# Side-chain swaps in a minibinder for a Brassica LSM domain-containing protein

The target is an LSM domain-containing protein from Brassica, possibly just one domain of it.

Target sequence: MSTGEKFELGVALKGKRMCVTTNKGSSYQGILEQITDCACHGASLLLRDGTMQYFLAFSDIKEMKEEVELEETLLDVDTEIDQ

Starting binder sequence: DELELLGLDEEYSDEKRPALKAILSFFRELDDDEITVVIKRDEDSGDVTFIVKAGDREFEFVSDDLTVEEKEELMKAAADKLGIDDVTFEFIDD

All structures and binding outcomes here come from computation, not measurement.

## The second helix and the charged contacts

Problem: What happens when the starting binder takes Phe26Tyr and Glu29Ser?

Solution: The pair is predicted to weaken binding greatly, so the starting design remains the incumbent, the best so far. In its second helix, Glu29 forms a salt bridge with target Arg48, while Phe26 only grazes target Gln53. The mutant cannot be placed reliably on the target. Losing the bridge is a plausible cause, but the swaps are not tested apart.

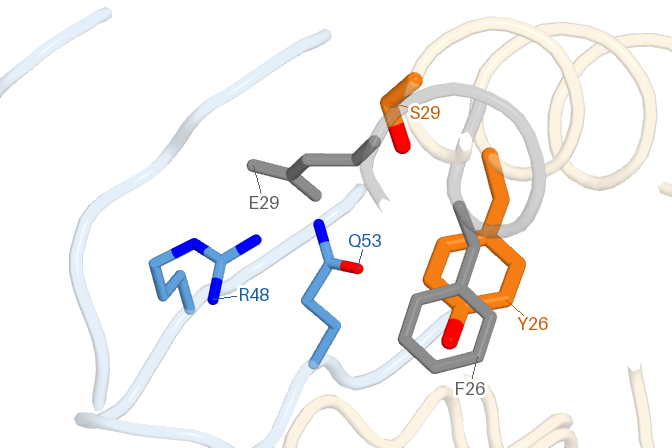
Phe26Tyr and Glu29Ser near target Arg48 and Gln53, with old side chains gray, new ones orange and target residues blue. Each close-up shows one of several predicted models, with close polar atoms joined by dashes; a bond that most other predictions lack is treated as absent in the text.

Problem: How does Asp47Ser fare on its own?

Solution: Predicted binding is far weaker. Asp47, in the binder's second strand, makes a salt bridge with target Lys24. Neutral serine cannot replace that charge, and no dependable pose emerges, suggesting that the bridge helps anchor the binder.

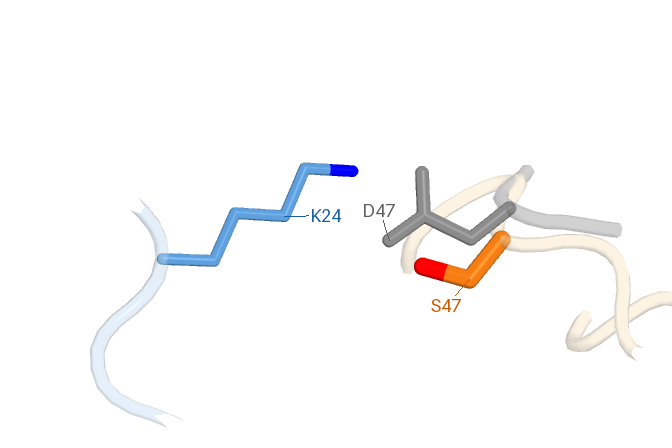
Asp47Ser beside target Lys24, with the mutant laid onto the incumbent's pose.

Problem: What does Glu15His do in the binder's second helix?

Solution: It is predicted to strengthen binding, and this mutant becomes the incumbent. Glu15 only brushes target Cys38 and His41, and His15 holds no steady contact, so the contacts do not explain the gain. Removing a negative charge from an acidic binder facing an acidic target may help.

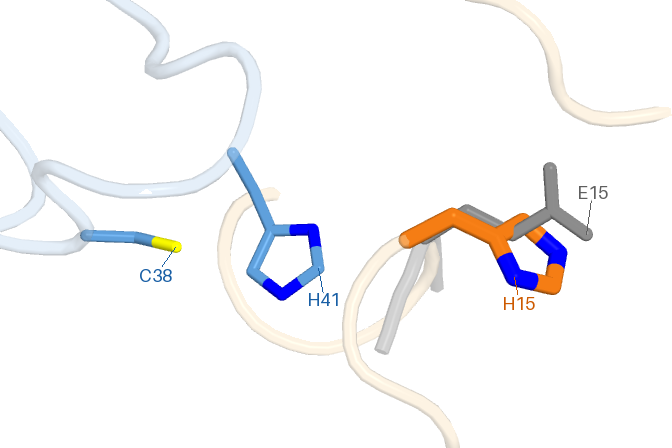
Glu15His near target Cys38 and His41.

Problem: With His15 in place, what is the effect of Glu2Arg?

Solution: Predicted binding is about the same, and the swap is not kept. Neither side chain at this position in the binder's first helix makes lasting contact with the target. Elsewhere, binder Lys21 gains packing against target Thr36, while binder Asp64 loses a backbone hydrogen bond to target Asp60.

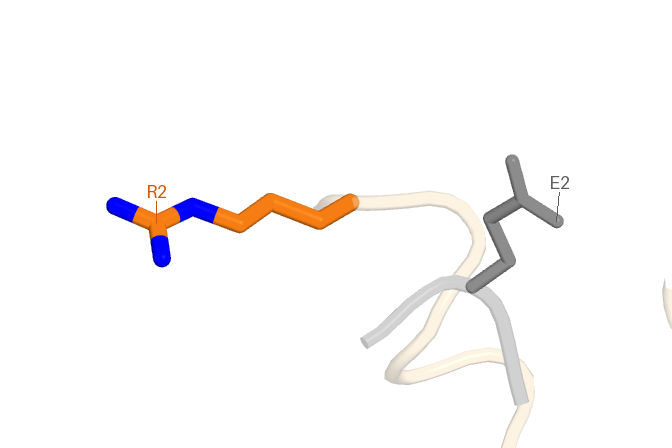
Glu2Arg, with the old binder laid onto the new pose and no target residue near enough to draw.

## Around target Leu46 and Phe55

Problem: What follows from combining Ala19Arg and Phe59Tyr?

Solution: Together they are predicted to weaken binding sharply. In the incumbent, Ala19 of the second helix and Phe59 of the third strand both rest against target Phe55, and Phe59 also meets target Leu46. In the mutant the pose shifts: Arg19 reaches target Ser59 and forms a salt bridge with target Asp60, while Tyr59 lies against target Leu46 and Gln53. Both positions leave Phe55, and binder Glu29 loses its bridge to target Arg48. The new contacts apparently cannot repay those losses.

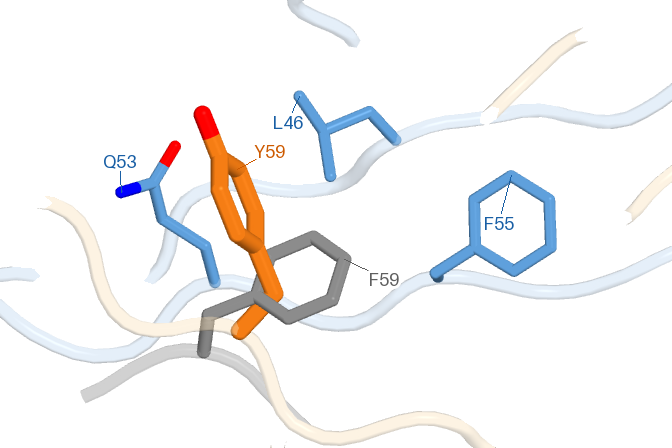
Phe59Tyr among target Leu46, Gln53 and Phe55.

Problem: How does a mutant with Asp14Ser and Phe59Trp compare?

Solution: It is predicted to bind far more weakly. Binder position 14 only skims the target with either residue. Trp59 keeps the contacts with target Leu46 and Phe55 and adds Gln53, so lost contacts do not explain the result. The larger ring may simply fit less comfortably.

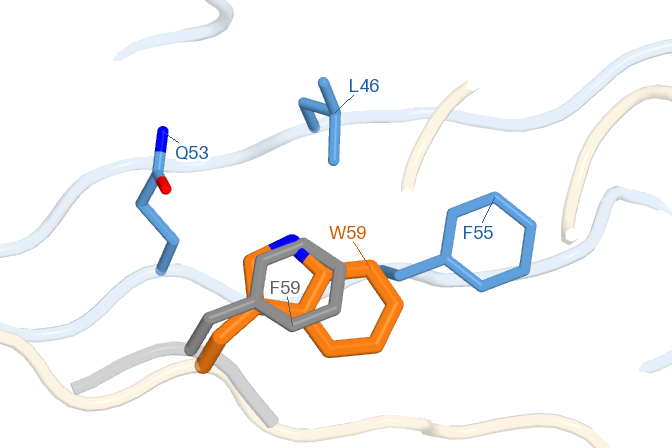
Phe59Trp among target Leu46, Gln53 and Phe55.

Problem: What about the neighboring helix swaps Pro18His and Ala19Met?

Solution: They are predicted to weaken binding. Binder Pro18 sits against target Thr36 and Phe55. His18 keeps Thr36 but trades Phe55 for hydrogen bonds to the target backbone at Gly42 and Ala43. Met19 touches Phe55 as alanine does, and binder Asp64 loses its backbone hydrogen bond to target Asp60. This face of the helix may have little room for extra bulk.

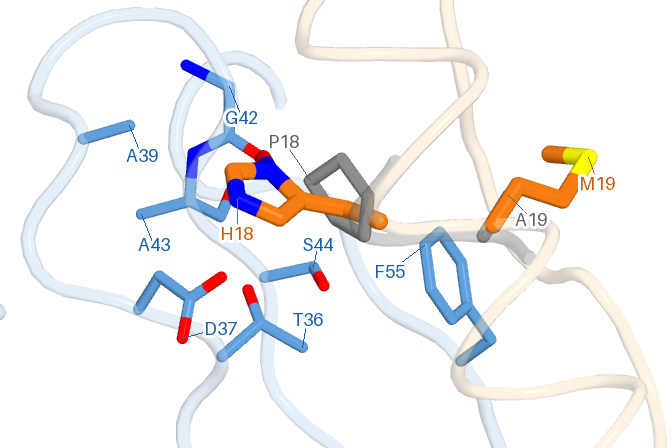
Pro18His and Ala19Met near target Thr36, Gly42, Ala43 and Phe55.

Problem: What comes of Pro18Gln with Phe59Ser?

Solution: Computed binding falls steeply, and the mutant has no reliable pose. Both original binder residues offer nonpolar surface to target Phe55. Making them polar, and removing the ring that meets target Leu46, probably dismantles that hydrophobic patch.

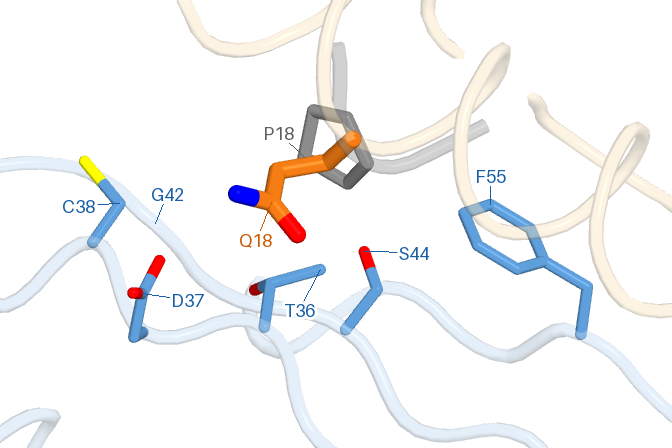
Pro18Gln near target Thr36, Ser44 and Phe55, with the mutant laid onto the incumbent's pose.

## The third strand and its flanking loops

Problem: How does the incumbent respond to Phe26Ser and Glu58Tyr?

Solution: These swaps are predicted to weaken binding greatly. Binder Glu58 pairs its backbone with target Thr51 and Gln53 and leans on Met52, while binder Phe26 hardly reaches the target. The mutant's placement is uncertain. Tyrosine could in principle keep the backbone bonds, so its bulk, or a loss of Phe26's support within the binder, may be responsible.

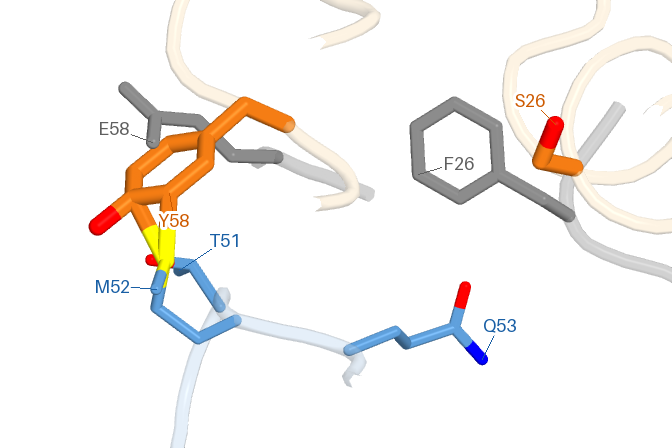
Glu58Tyr and Phe26Ser near target Thr51, Met52 and Gln53.

Problem: What do Glu58Pro and Glu60Gln do together?

Solution: Binding is predicted to be much weaker, with no trustworthy pose. Binder Glu58 and Glu60 pair backbone to backbone with target Thr51, Gln53 and Phe55, joining the two proteins edge to edge. Proline lacks a backbone amide hydrogen and suits strands poorly, making it the likelier cause, though Gln60 may contribute.

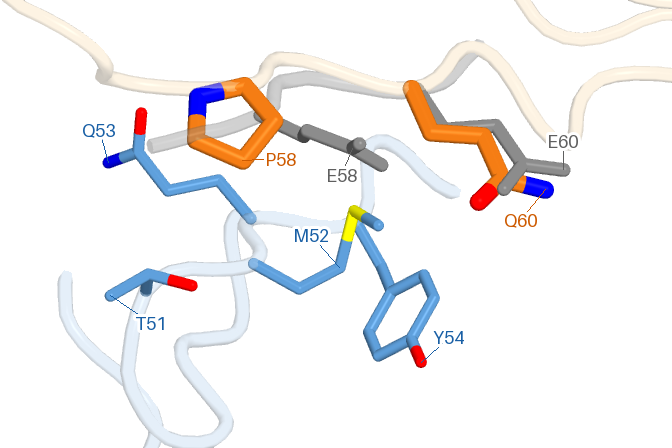
Glu58Pro and Glu60Gln alongside target Thr51, Met52, Gln53 and Tyr54.

Problem: Where do Asp56Glu and Val62Trp lead?

Solution: They lead to a large predicted loss of binding. Asp56, in a binder loop, only grazes target Thr51. Binder Val62 nestles among target Tyr28, Tyr54 and Leu56 while pairing its backbone with Phe55. No convincing complex emerges for the mutant, perhaps because tryptophan is too large to let the strands meet.

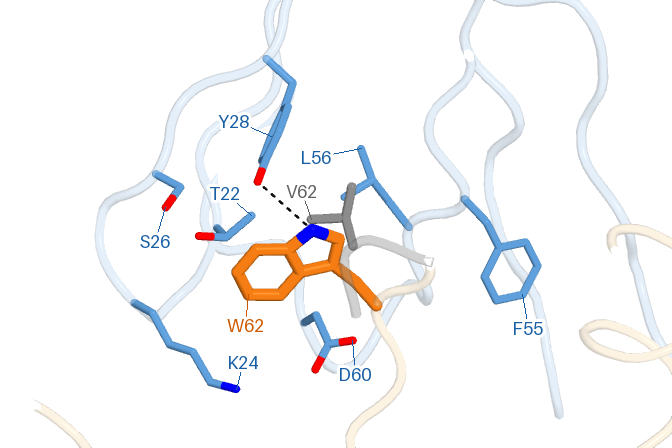
Val62Trp near target Tyr28, Phe55, Leu56 and Asp60.

Problem: What is the effect of Glu60Asp plus Ser63Val?

Solution: The combination is predicted to weaken binding severely, leaving the pose unresolved. In the incumbent, Glu60 lies against target Tyr54, and Ser63 hydrogen-bonds to target Asp60 and the Phe55 backbone. Aspartate is shorter than glutamate and less suited to strands, and valine lacks serine's hydroxyl. Either could matter.

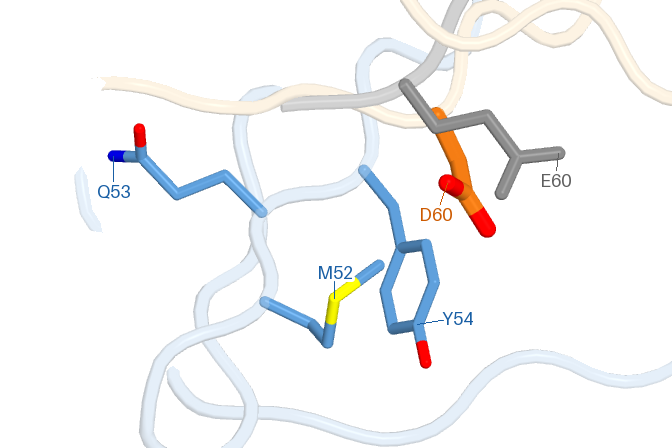
Glu60Asp beside target Met52, Gln53 and Tyr54.

Problem: How do Asp14Phe and Val62Thr fare?

Solution: Modelled binding is far weaker. Binder Phe14 makes firmer contact with target His41 than aspartate does. Thr62 keeps target Tyr28 and Leu56 and adds a hydrogen bond to the Phe55 backbone, but loses Tyr54. A hydroxyl may be costly in this largely nonpolar site, although Phe14 could share the blame.

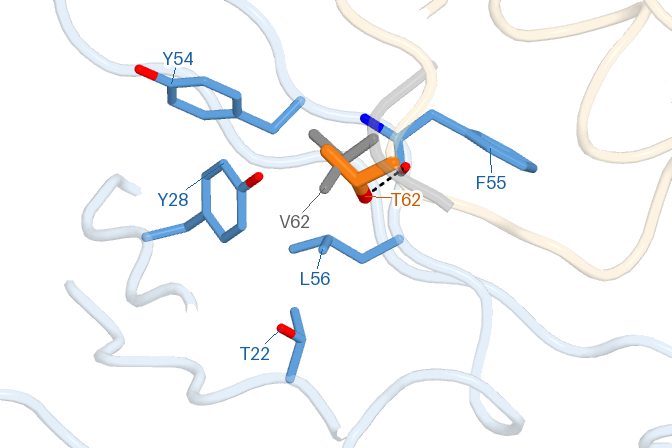
Val62Thr among target Tyr28, Tyr54, Phe55 and Leu56.

Problem: What happens with Asp14Pro and Ser63Asn?

Solution: Predicted binding is essentially unchanged, and the incumbent stays. Binder position 14 still just brushes target His41. Asn63 gives up serine's backbone pairing with target Phe55, but touches Ala57 and bonds to Asp60 through its backbone. The exchange may roughly balance out.

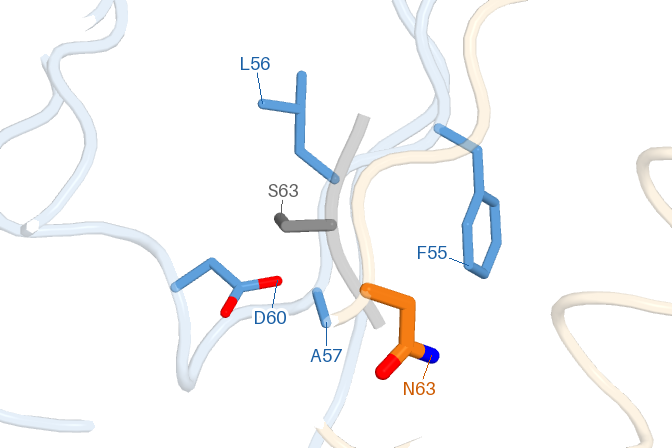
Ser63Asn near target Phe55, Leu56, Ala57 and Asp60.

Problem: What does Phe59Tyr do when paired with Glu2Ser?

Solution: This pair is predicted to weaken binding greatly, and the mutant finds no reliable position. Binder Glu2 has no steady target contact and tolerates arginine, so suspicion falls on Tyr59. Its hydroxyl may be unwelcome beside target Leu46 and Phe55, consistent with the earlier mutant carrying it.

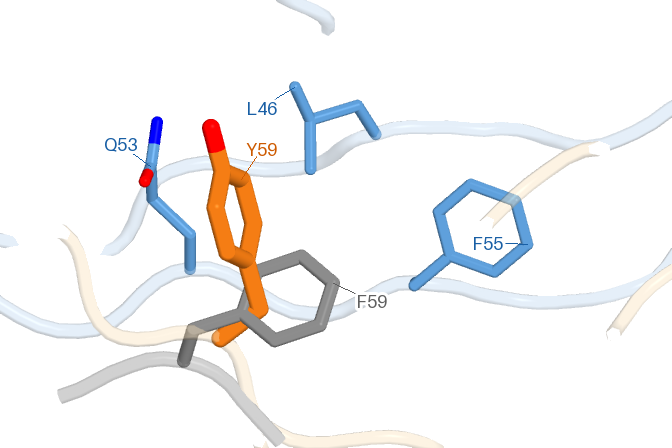
Phe59Tyr beside target Leu46, Gln53 and Phe55.

Problem: What comes of Val62Ile with Asp94Asn?

Solution: The pair is predicted to strengthen binding, and both swaps join His15 in the incumbent. Ile62 keeps valine's contacts with target Tyr28, Tyr54, Leu56 and the Phe55 backbone, adding packing against Asp60 and a backbone bond with Ala57. A slightly larger nonpolar side chain seems to fill the site better. Binder position 94 makes no steady contact either way, though removing its charge may also help.

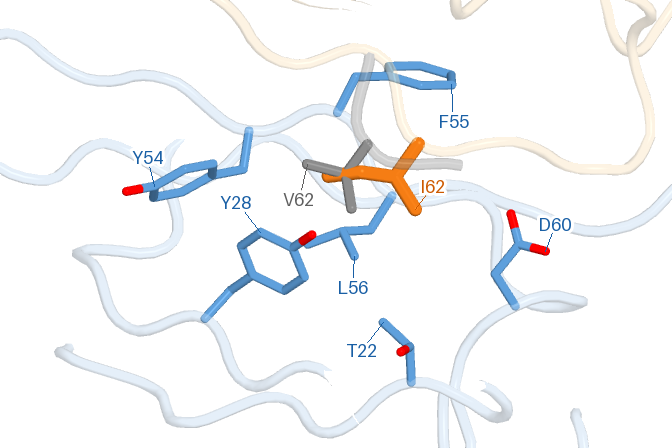
Val62Ile among target Tyr28, Tyr54, Phe55, Leu56 and Asp60.

## The start of the second helix

Problem: How do Glu11Gly and Pro18Ala affect this incumbent?

Solution: Binding is predicted to strengthen, and both swaps are kept. Binder position 11, in a loop, has no steady target contact before or after. Where Pro18 presses on target Thr36 and Phe55, Ala18 only skims Ser44 and Phe55. Binder His15 moves away from target His41 to lie against Gly42 and Phe55, hydrogen-bonding to the Gly42 backbone, while binder Glu60 and Ile62 lose contact with target Tyr54. Alanine may let the helix settle differently, but glycine's flexibility or the lost charge could also contribute.

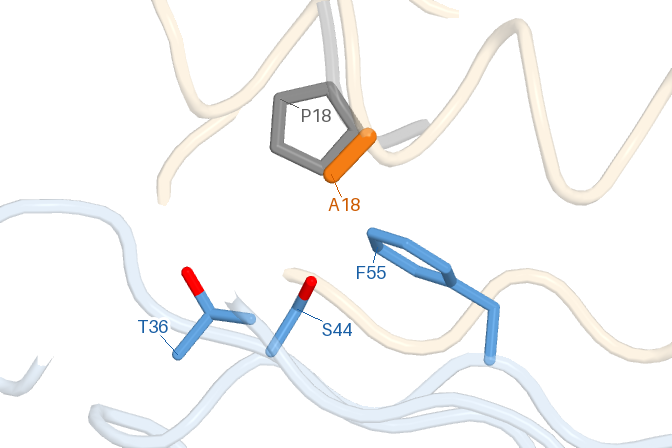
Pro18Ala near target Thr36, Ser44 and Phe55.

## The whole interface

The best design carries Glu11Gly, Glu15His, Pro18Ala, Val62Ile and Asp94Asn, and is predicted to bind far more strongly than the starting binder, with a confidently modelled interface.

Final binder sequence: DELELLGLDEGYSDHKRAALKAILSFFRELDDDEITVVIKRDEDSGDVTFIVKAGDREFEFISDDLTVEEKEELMKAAADKLGIDDVTFEFIDN

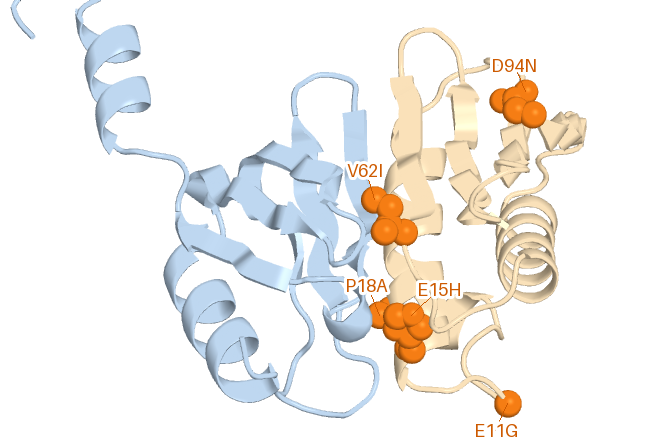
The final complex, with the target pale blue, the binder pale orange and side chains that differ from the start as orange spheres.

The predictions favor a binder strand whose positions 58, 60 and 62 pair with the target backbone from Thr51 to Ala57. Binder position 62 does best with a medium, branched, nonpolar side chain, here isoleucine, against target Tyr28 and Leu56. Target Phe55 is the hydrophobic center, surrounded by binder Phe59, Phe61, His15 and the small helix residues Ala19 and Ala22, with alanine also favored at position 18.

Around that center, the predictions favor keeping binder Asp47 opposite target Lys24 and, less certainly, binder Glu29 opposite target Arg48. They disfavor proline in the pairing strand, tyrosine, tryptophan or serine at binder position 59, tryptophan or threonine at 62, and larger residues at 18 and 19. Those cautions all come from paired swaps, so the share owed to each position remains an inference.